# Mutations in an antibody Fv against a HicA family toxin

The binder covers a largely basic surface of a type II toxin-antitoxin system HicA family toxin from Alphaproteobacteria. The site spans helices bearing arginine and lysine, adjoining loops, and a strand with two neighbouring tyrosines. All structures and effects on binding described here are computed, and none is measured.

Target sequence: MPSLKCSFGEFINIIRDHGFILLRHDSTSHQRWKRMDGGTVYYIDIACHTDSKNISTGTLRSMIRQSGLPKKLFRK

Starting Fv: VH: QITLKESGPTLVKPTQTLTLTCTVSGFSLTDYNVHWIRQPPGKALEWLGVIFANGNKRYNAAFMSRLTITKDNSKNQVVLTMNNMDPVDTATYYCARLDDDIAGFDYWGQGTLVTVSS VL: DIQMTQSPSSLSASVGDRVTITCKASQDILPDLAWYQQKPGKAPKLLIYDATKRATGVPDRFSGSGYGTDFTFTISSLQPEDIATYFCQQDLGLSTTFGQGTKLEIK

Predicted complex (target, then binder):
Amino acid sequence: MPSLKCSFGEFINIIRDHGFILLRHDSTSHQRWKRMDGGTVYYIDIACHTDSKNISTGTLRSMIRQSGLPKKLFRK
Amino acid sequence: QITLKESGPTLVKPTQTLTLTCTVSGFSLTDYNVHWIRQPPGKALEWLGVIFANGNKRYNAAFMSRLTITKDNSKNQVVLTMNNMDPVDTATYYCARLDDDIAGFDYWGQGTLVTVSS
Amino acid sequence: DIQMTQSPSSLSASVGDRVTITCKASQDILPDLAWYQQKPGKAPKLLIYDATKRATGVPDRFSGSGYGTDFTFTISSLQPEDIATYFCQQDLGLSTTFGQGTKLEIK
Repeated sequence: MPSLKCSFGEFINIIRDHGFILLRHDSTSHQRWKRMDGGTVYYIDIACHTDSKNISTGTLRSMIRQSGLPKKLFRK
Repeated sequence: QITLKESGPTLVKPTQTLTLTCTVSGFSLTDYNVHWIRQPPGKALEWLGVIFANGNKRYNAAFMSRLTITKDNSKNQVVLTMNNMDPVDTATYYCARLDDDIAGFDYWGQGTLVTVSS
Repeated sequence: DIQMTQSPSSLSASVGDRVTITCKASQDILPDLAWYQQKPGKAPKLLIYDATKRATGVPDRFSGSGYGTDFTFTISSLQPEDIATYFCQQDLGLSTTFGQGTKLEIK
């Protein structure tokens, strides 16, 4: 059965491909990404990570929900 | 102990603005998203919108022109504002916490019935 | 928007019966579907999440199955306290939609 499974690097590639632009609010480790969609603003906050590390299921669901993107984009 | 409780007026006149407050306890609004959901008498639940831990908001398209959700993290309060109320908006209004580990609403307020009539 | 079509709309069964309720999504929603029980005057109670997993404290007689667009909720042996309305709920990540509900009565 396919599941939501995604590394931080894969997540970032997907959101970049779907209109998110990286903003720099924290000079050390935290990333904030922004997308505009018909007057609605979507922010995703991504904490310090290693790109190859898999995102926990709860964190991945939270980040996908913040993104406003379809879950199927993150399915494996 | 995790709780959510809705408070506000129970009777509103047509065209008036409804303001409901959800007071939460046992968790932080900086860690969890809070949703507003309503249920007209005898009808299905309708999702209204969400305010995220990070302050993002998302509204049901059917309501987004007259709906605002805000919060005050330090007061543990989430506020629903809905403009231009109509008798069809008569419903029980719930706030609920969604747990992303299970993708489900694990804690609900008791609900508050709001009647819209002259 | 995603529509959730639930059937039957009402159903009557005897204690000990196997009860089956179905929910169809208008598009693929992965396995992220939940089932709720709602008793009159009360908020819904989560029973099943991820289509198949029981929430904490939910008795073994409640189960769910399905993937994609077709989902089934089953009570293996109906008990008197199971009188309620049952709802499915999709969580595709963009919005949340609930089924219309199935009112379950015991003969």

Numbering is sequential along each chain. Binder residues are marked VH or VL, and unmarked residues belong to the target. Each variant is made from, and compared with, the best design so far, called the parent.

## VL D50L and VL D91E

VL Asp50 forms a salt bridge with Arg61, while VL Asp91 forms one with Arg65 and hydrogen-bonds to Lys71 through its backbone. Once both mutations are made, the predicted interaction is undermined, and the parent is kept. The variant has no reliable pose. Removing one carboxylate and displacing another may disturb charge pairing, but the effects cannot be separated.

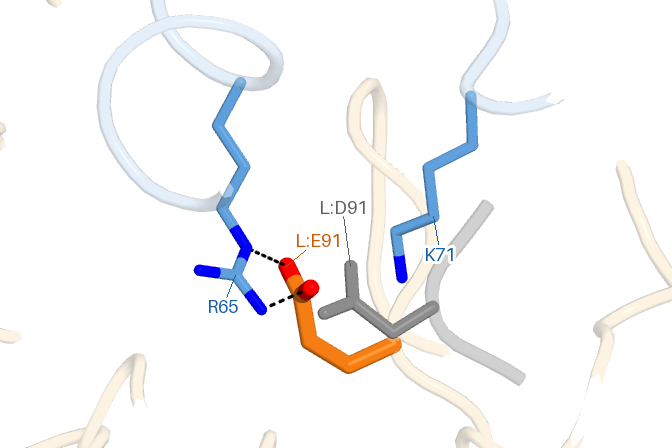
VL D91E beside Arg65 and Lys71, with the old side chain gray, the new one orange and target residues blue. Throughout, dashed lines are the polar contacts of just the one model drawn; the text counts only contacts that most of the models share.

## VH N56F and VH R58V

In CDR-H2, VH Asn56 lies against Tyr43 and hydrogen-bonds to its backbone, while VH Arg58 touches and hydrogen-bonds to Tyr42. Predicted affinity is greatly improved, and this variant becomes the parent.

VH Phe56 rests against Arg32 and Tyr43, and VH Val58 against Tyr42. The pose shifts: Arg75 trades VL Asp28 and VL Leu30 for VL Pro31 and VL Asp32, and VL Leu30 moves to Lys72. Nonpolar packing probably suits the tyrosine-bearing strand, although neither mutation can be credited alone.

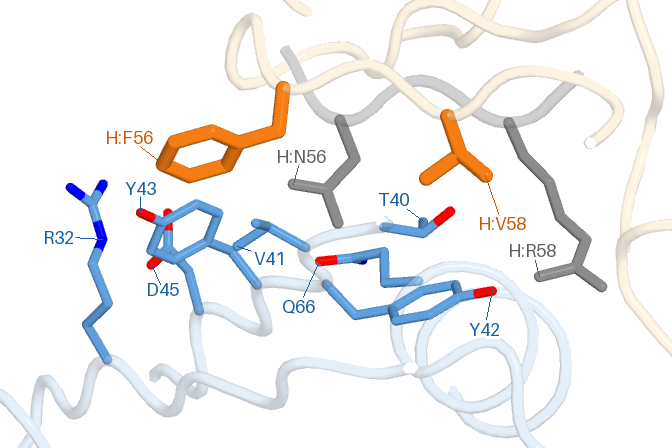
VH N56F and VH R58V near Arg32, Tyr42 and Tyr43.

## VH L98I and VH D100I

In CDR-H3, VH Leu98 lies against Arg65. VH Asp100 pairs with that arginine, touches Arg61 and Ser62, and hydrogen-bonds to Arg61 through its backbone. Against the parent, the variant is computed to be far worse and is dropped. Its placement is uncertain, but losing a countercharge for Arg65 plausibly contributes.

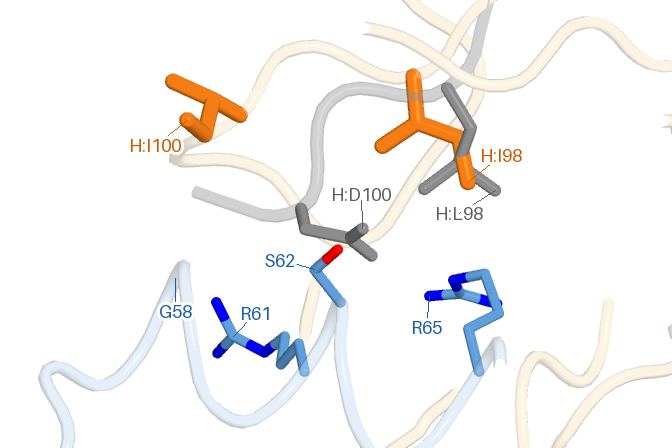
VH L98I and VH D100I laid onto the parent's pose, near Arg61, Ser62 and Arg65.

## VH F52I and VH A103W

VH Phe52 contacts Arg65 and Gln66, and VH Ala103 sits against Arg61. With these mutations, the modelled interaction is severely undermined, so the parent stands. No dependable pose emerges. Isoleucine may fail to replace the flat ring, or tryptophan may crowd Arg61.

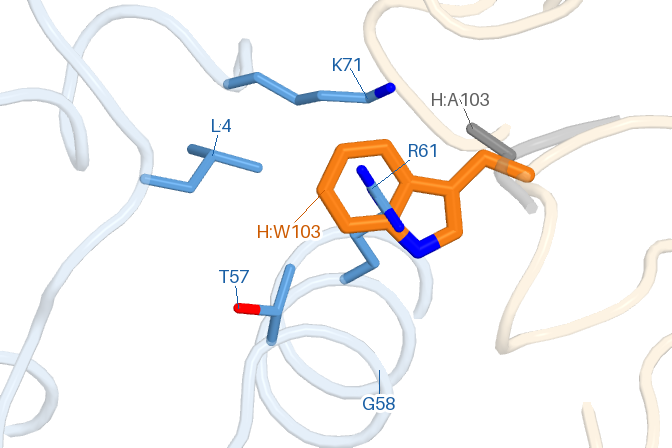
VH A103W laid onto the parent's pose, near Thr57, Gly58 and Arg61.

## VL D50A and VL D91G

VL Asp50 pairs with Arg61, and in this parent VL Asp91 pairs with both Arg65 and Lys71. Expected affinity is much worsened, and neither mutation is kept. The Fv cannot be placed with confidence, probably because three basic residues lose an acidic partner together.

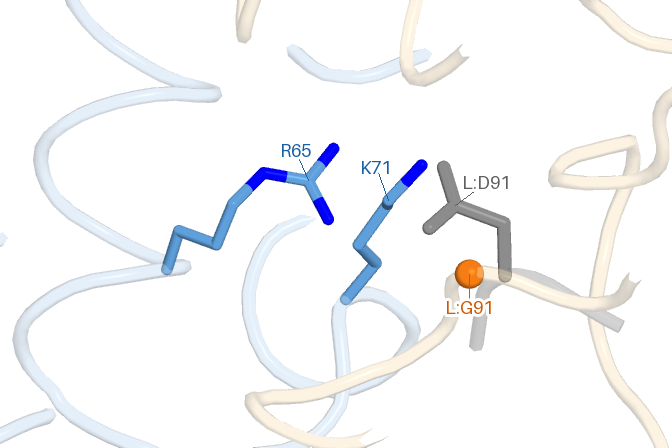
VL D91G laid onto the parent's pose, with Arg65 and Lys71.

## VH L98D

VH Leu98 offers Arg65 a nonpolar surface. Relative to the parent, the aspartate variant is predicted to bind far worse and is discarded. It has no trustworthy pose. An acid beside an arginine looks attractive, but this position appears to need leucine's packing, and two aspartates already serve Arg65.

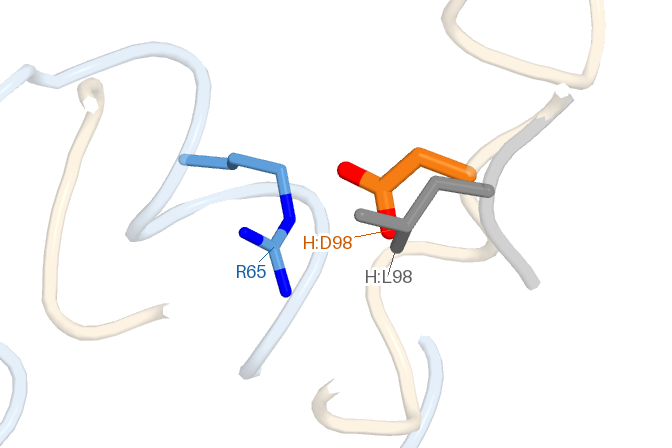
VH L98D laid onto the parent's pose, with Arg65.

## VL D50A

This mutation alone removes the CDR-L2 carboxylate that pairs with Arg61. Once it is made, the predicted interaction is sharply weakened, and the parent is retained. The pose is unresolved, but the single change suggests that this salt bridge matters in its own right.

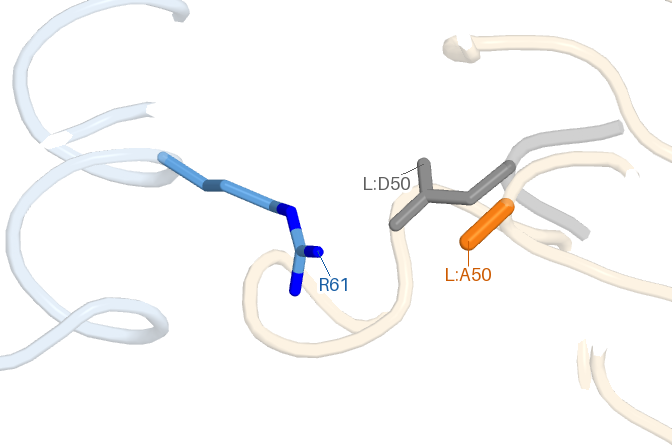
VL D50A laid onto the parent's pose, with Arg61.

## VH F52Y and VH L98I

VH Phe52 and VH Leu98 both lie against Arg65, and the ring also meets Gln66. Computed affinity is greatly worsened, and the pair is set aside. No reliable pose results. Both changes are conservative, so the packing around Arg65 may be too exact for an added hydroxyl, a moved branch, or the two together.

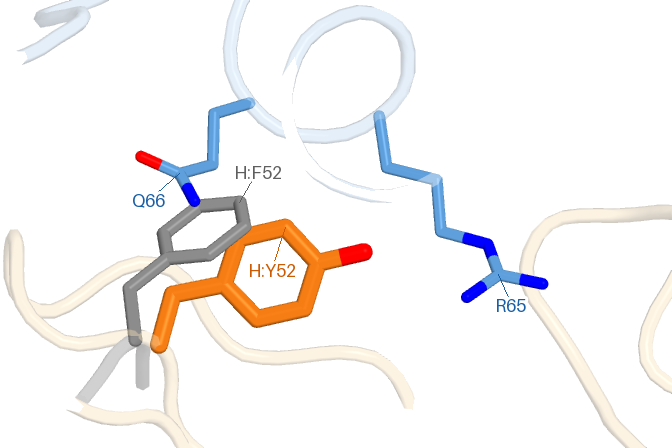
VH F52Y with Arg65 and Gln66.

## VH L98Q

A neutral amide replaces the leucine that rests on Arg65. Compared with the parent, modelled binding is far worse, and leucine stays. The Fv adopts a different pose, in which VH Gln98 only grazes Lys72. Together with VH L98D, this points to a need for nonpolar contact here.

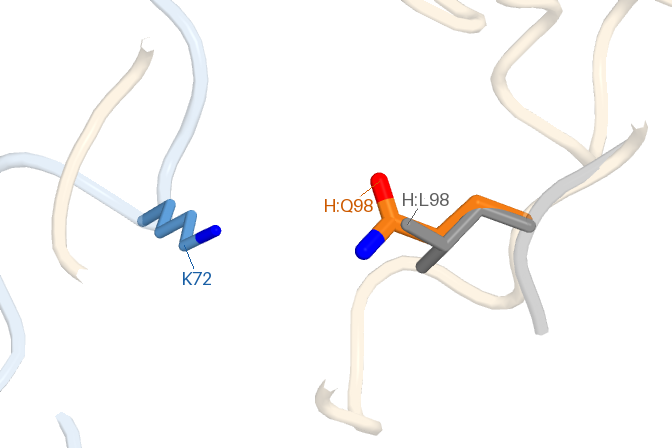
VH L98Q with Lys72, the parent laid onto the variant's pose.

## VH I102L and VL L94Y

VH Ile102 makes marginal contact with Arg61, and VL Leu94 lies against Arg65. After both mutations, the predicted interaction is strongly undermined, leaving the parent in place.

VH Leu102 remains peripheral, while VL Tyr94 lies on Gly68, Leu69 and Pro70 instead of Arg65. Elsewhere, CDR-H3 gains contact with Gly58, and VH Asn54 loses its hydrogen bond to Asp45. These mixed changes do not clearly explain so large a loss.

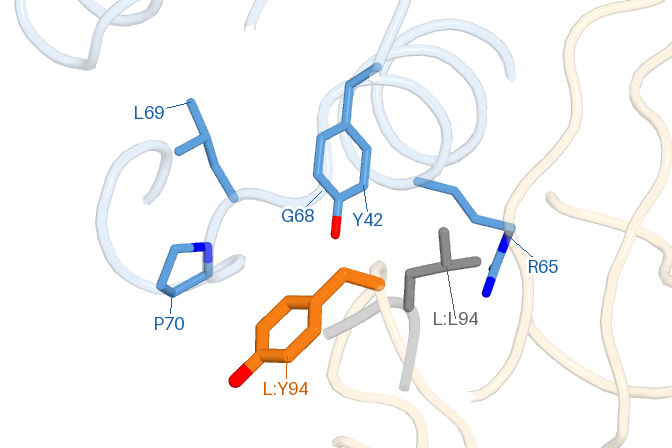
VL L94Y near Arg65, Gly68, Leu69 and Pro70.

## VH F56L

VH Phe56 rests against Arg32 and Tyr43. With leucine, predicted affinity is much worsened, so phenylalanine is kept. VH Leu56 touches Tyr43, Ile44 and Asp45 in a shifted pose, which separates VH Asn54 from Asp45 and VH Leu98 from Arg65. Hydrophobicity alone seems insufficient here, perhaps because leucine does not engage Arg32.

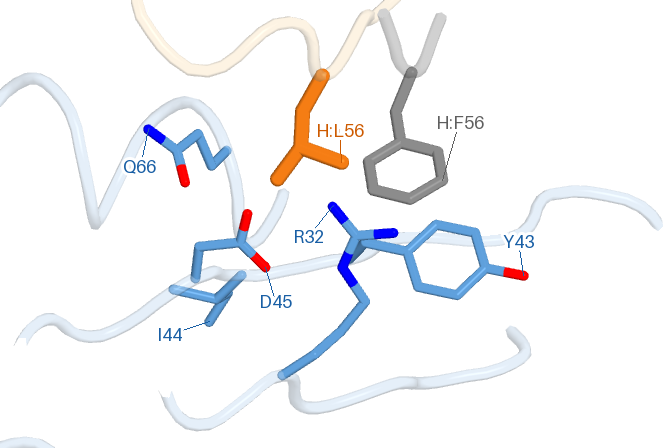
VH F56L near Arg32, Tyr43, Ile44 and Asp45.

## VL D32I and VL L94W

VL Asp32 in CDR-L1 forms salt bridges with Lys71 and Arg75, and VL Leu94 contacts Arg65. Against the parent, computed binding is far worse, and the variant is dropped. Its pose is uncertain. The lost charge, the bulky indole or both could be responsible.

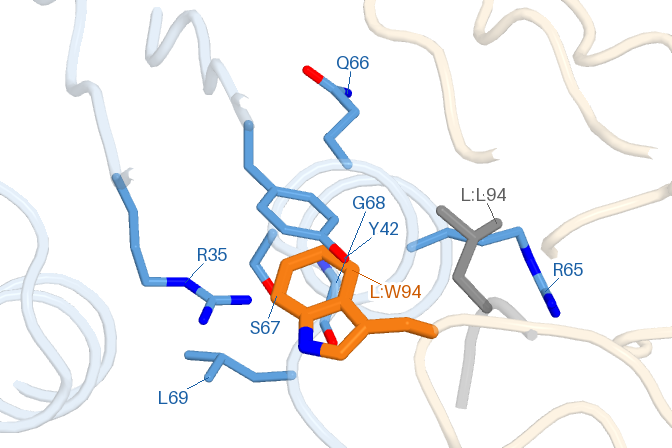
VL L94W laid onto the parent's pose, near Tyr42, Arg65 and Gly68.

## VH F56N and VL L92E

VH Phe56 contacts Arg32 and Tyr43. VL Leu92 touches Pro70 and Lys72 and shares a backbone hydrogen bond with Lys71. Once both are replaced, the predicted interaction is roughly preserved, and the parent is unchanged.

VH Asn56 hydrogen-bonds to Arg32, Asp45, Gln66 and the Tyr43 backbone, while VL Glu92 touches Lys71 and pairs with Arg75. Polar contacts may substitute for the lost packing, or one mutation may offset the other.

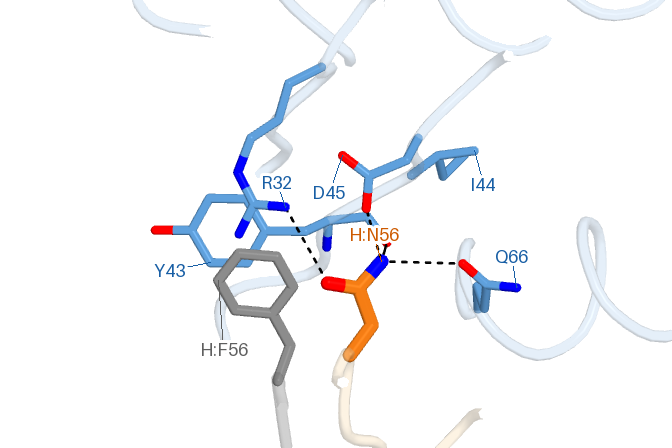
VH F56N near Arg32, Tyr43, Asp45 and Gln66.

## VL G93L and VL L94G

In CDR-L3, VL Gly93 scarcely reaches Leu69 and Pro70, while VL Leu94 rests on Arg65. Modelled affinity is worsened, and the exchange is not kept. VL Leu93 contacts Arg61, Ile64, Arg65 and Lys71, and VL Gly94 has no consistent partner. The pose shifts, and lost contacts with Asp45, Lys72 and Arg75 may outweigh the new packing.

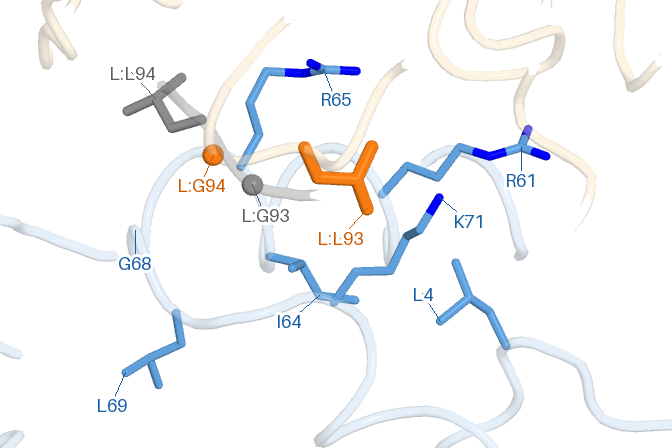
VL G93L and VL L94G near Arg61, Ile64, Arg65 and Lys71.

## VH K57E and VL D50E

VH Lys57 only brushes Val41, and VL Asp50 pairs with Arg61. Relative to the parent, predicted binding is better, and both mutations are carried forward.

VH Glu57 stays marginal, whereas VL Glu50 reaches both Arg61 and Arg75. VL Asp32 loses its salt bridge to Lys71. The longer acid may help, as may a more negative binder facing a basic surface, but neither contribution is isolated.

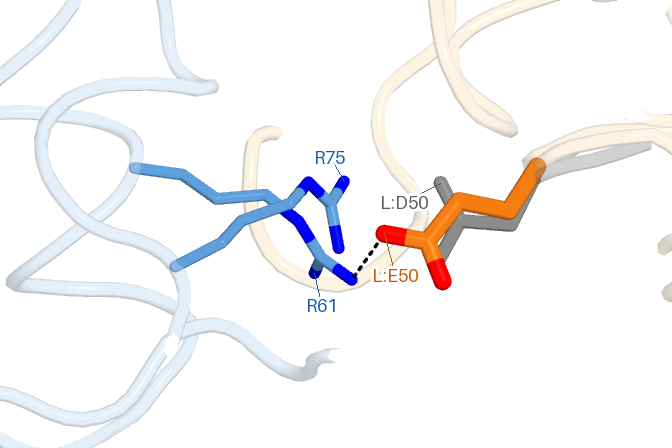
VL D50E with Arg61 and Arg75.

## VH D100S and VL E50D

VH Asp100 pairs with Arg65 and contacts Arg61 and Ser62, while VL Glu50 bridges Arg61 and Arg75. With both mutations made, the computed interaction is severely undermined, and the parent stands. No pose is dependable. Earlier parents accommodate VL Asp50, so the lost VH carboxylate is the likelier cause, though it is not tested alone.

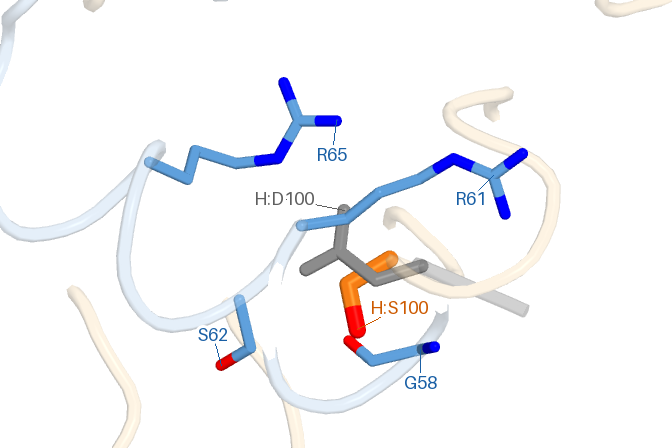
VH D100S laid onto the parent's pose, near Arg61, Ser62 and Arg65.

## VL D91N

VL Asp91 forms salt bridges with Arg65 and Lys71. Expected affinity is greatly worsened, and aspartate is retained. The variant cannot be placed reliably. Since asparagine is similar in size but neutral, the charge itself appears to matter.

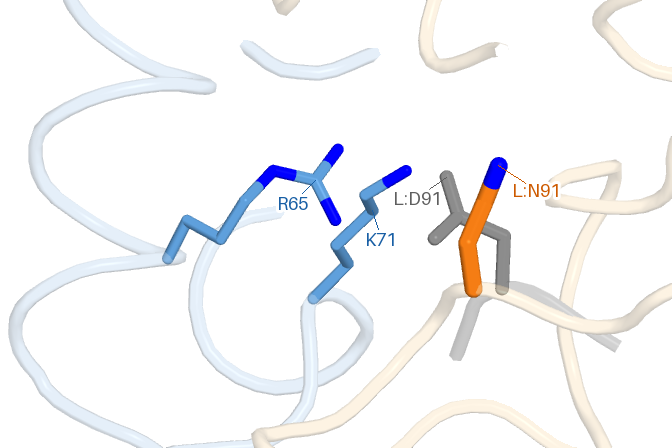
VL D91N laid onto the parent's pose, with Arg65 and Lys71.

## VL G93I

VL Gly93 makes only glancing contact with Leu69 and Pro70. Against the parent, the variant is predicted to bind better and is adopted. VL Ile93 packs against Pro70, while VL Leu94 leaves Arg65. The added side chain probably supplies a nonpolar contact with the proline ring that glycine cannot.

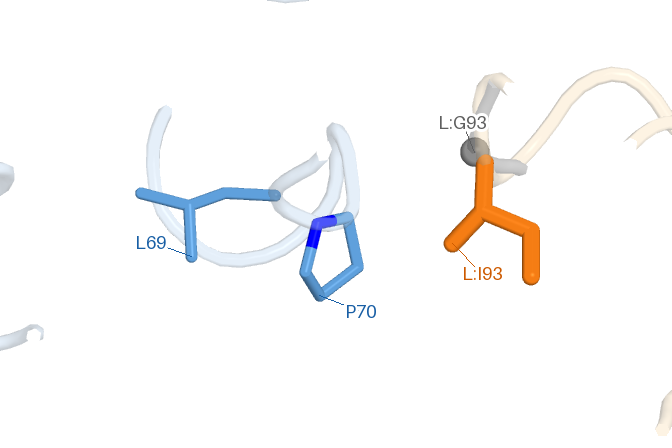
VL G93I with Leu69 and Pro70.

## VH N56F, K57E and R58V with VL D50E and G93I

The best design overall combines these five mutations. It has a confidently modelled interface and is predicted to bind far better than the starting Fv.

Final Fv: VH: QITLKESGPTLVKPTQTLTLTCTVSGFSLTDYNVHWIRQPPGKALEWLGVIFANGFEVYNAAFMSRLTITKDNSKNQVVLTMNNMDPVDTATYYCARLDDDIAGFDYWGQGTLVTVSS VL: DIQMTQSPSSLSASVGDRVTITCKASQDILPDLAWYQQKPGKAPKLLIYEATKRATGVPDRFSGSGYGTDFTFTISSLQPEDIATYFCQQDLILSTTFGQGTKLEIK

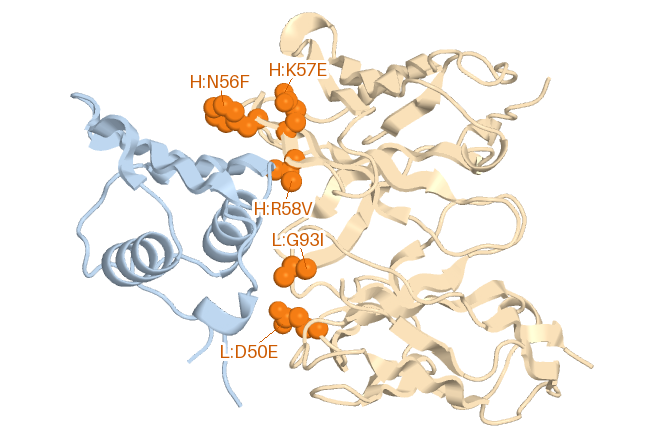
The final complex, with the target pale blue, the binder pale orange and side chains that differ from the start as orange spheres.

## What the target asks of a binder

The predictions favor acids facing the basic helices: VL Glu50 at Arg61, VH Asp100 at Arg65, VL Asp91 at Arg65 and Lys71, and VL Asp32 at Arg75. Single mutations support the need for charge at VL positions 50 and 91, whereas the evidence for the other two comes from paired changes.

Around these charges, they favor closely fitted nonpolar side chains: VH Phe52 and VH Leu98 on Arg65, VH Phe56 and VH Val58 along the tyrosine-bearing strand, and VL Ile93 on Pro70. VH Asn56 combined with VL Glu92 is a roughly equivalent polar alternative in the parent where it is tried.

The predictions disfavor neutralizing the interface acids, placing polar residues at VH position 98, and using leucine at VH position 56. Large aromatics at VH position 103 or VL position 94 also look best avoided, although they appear only alongside other mutations.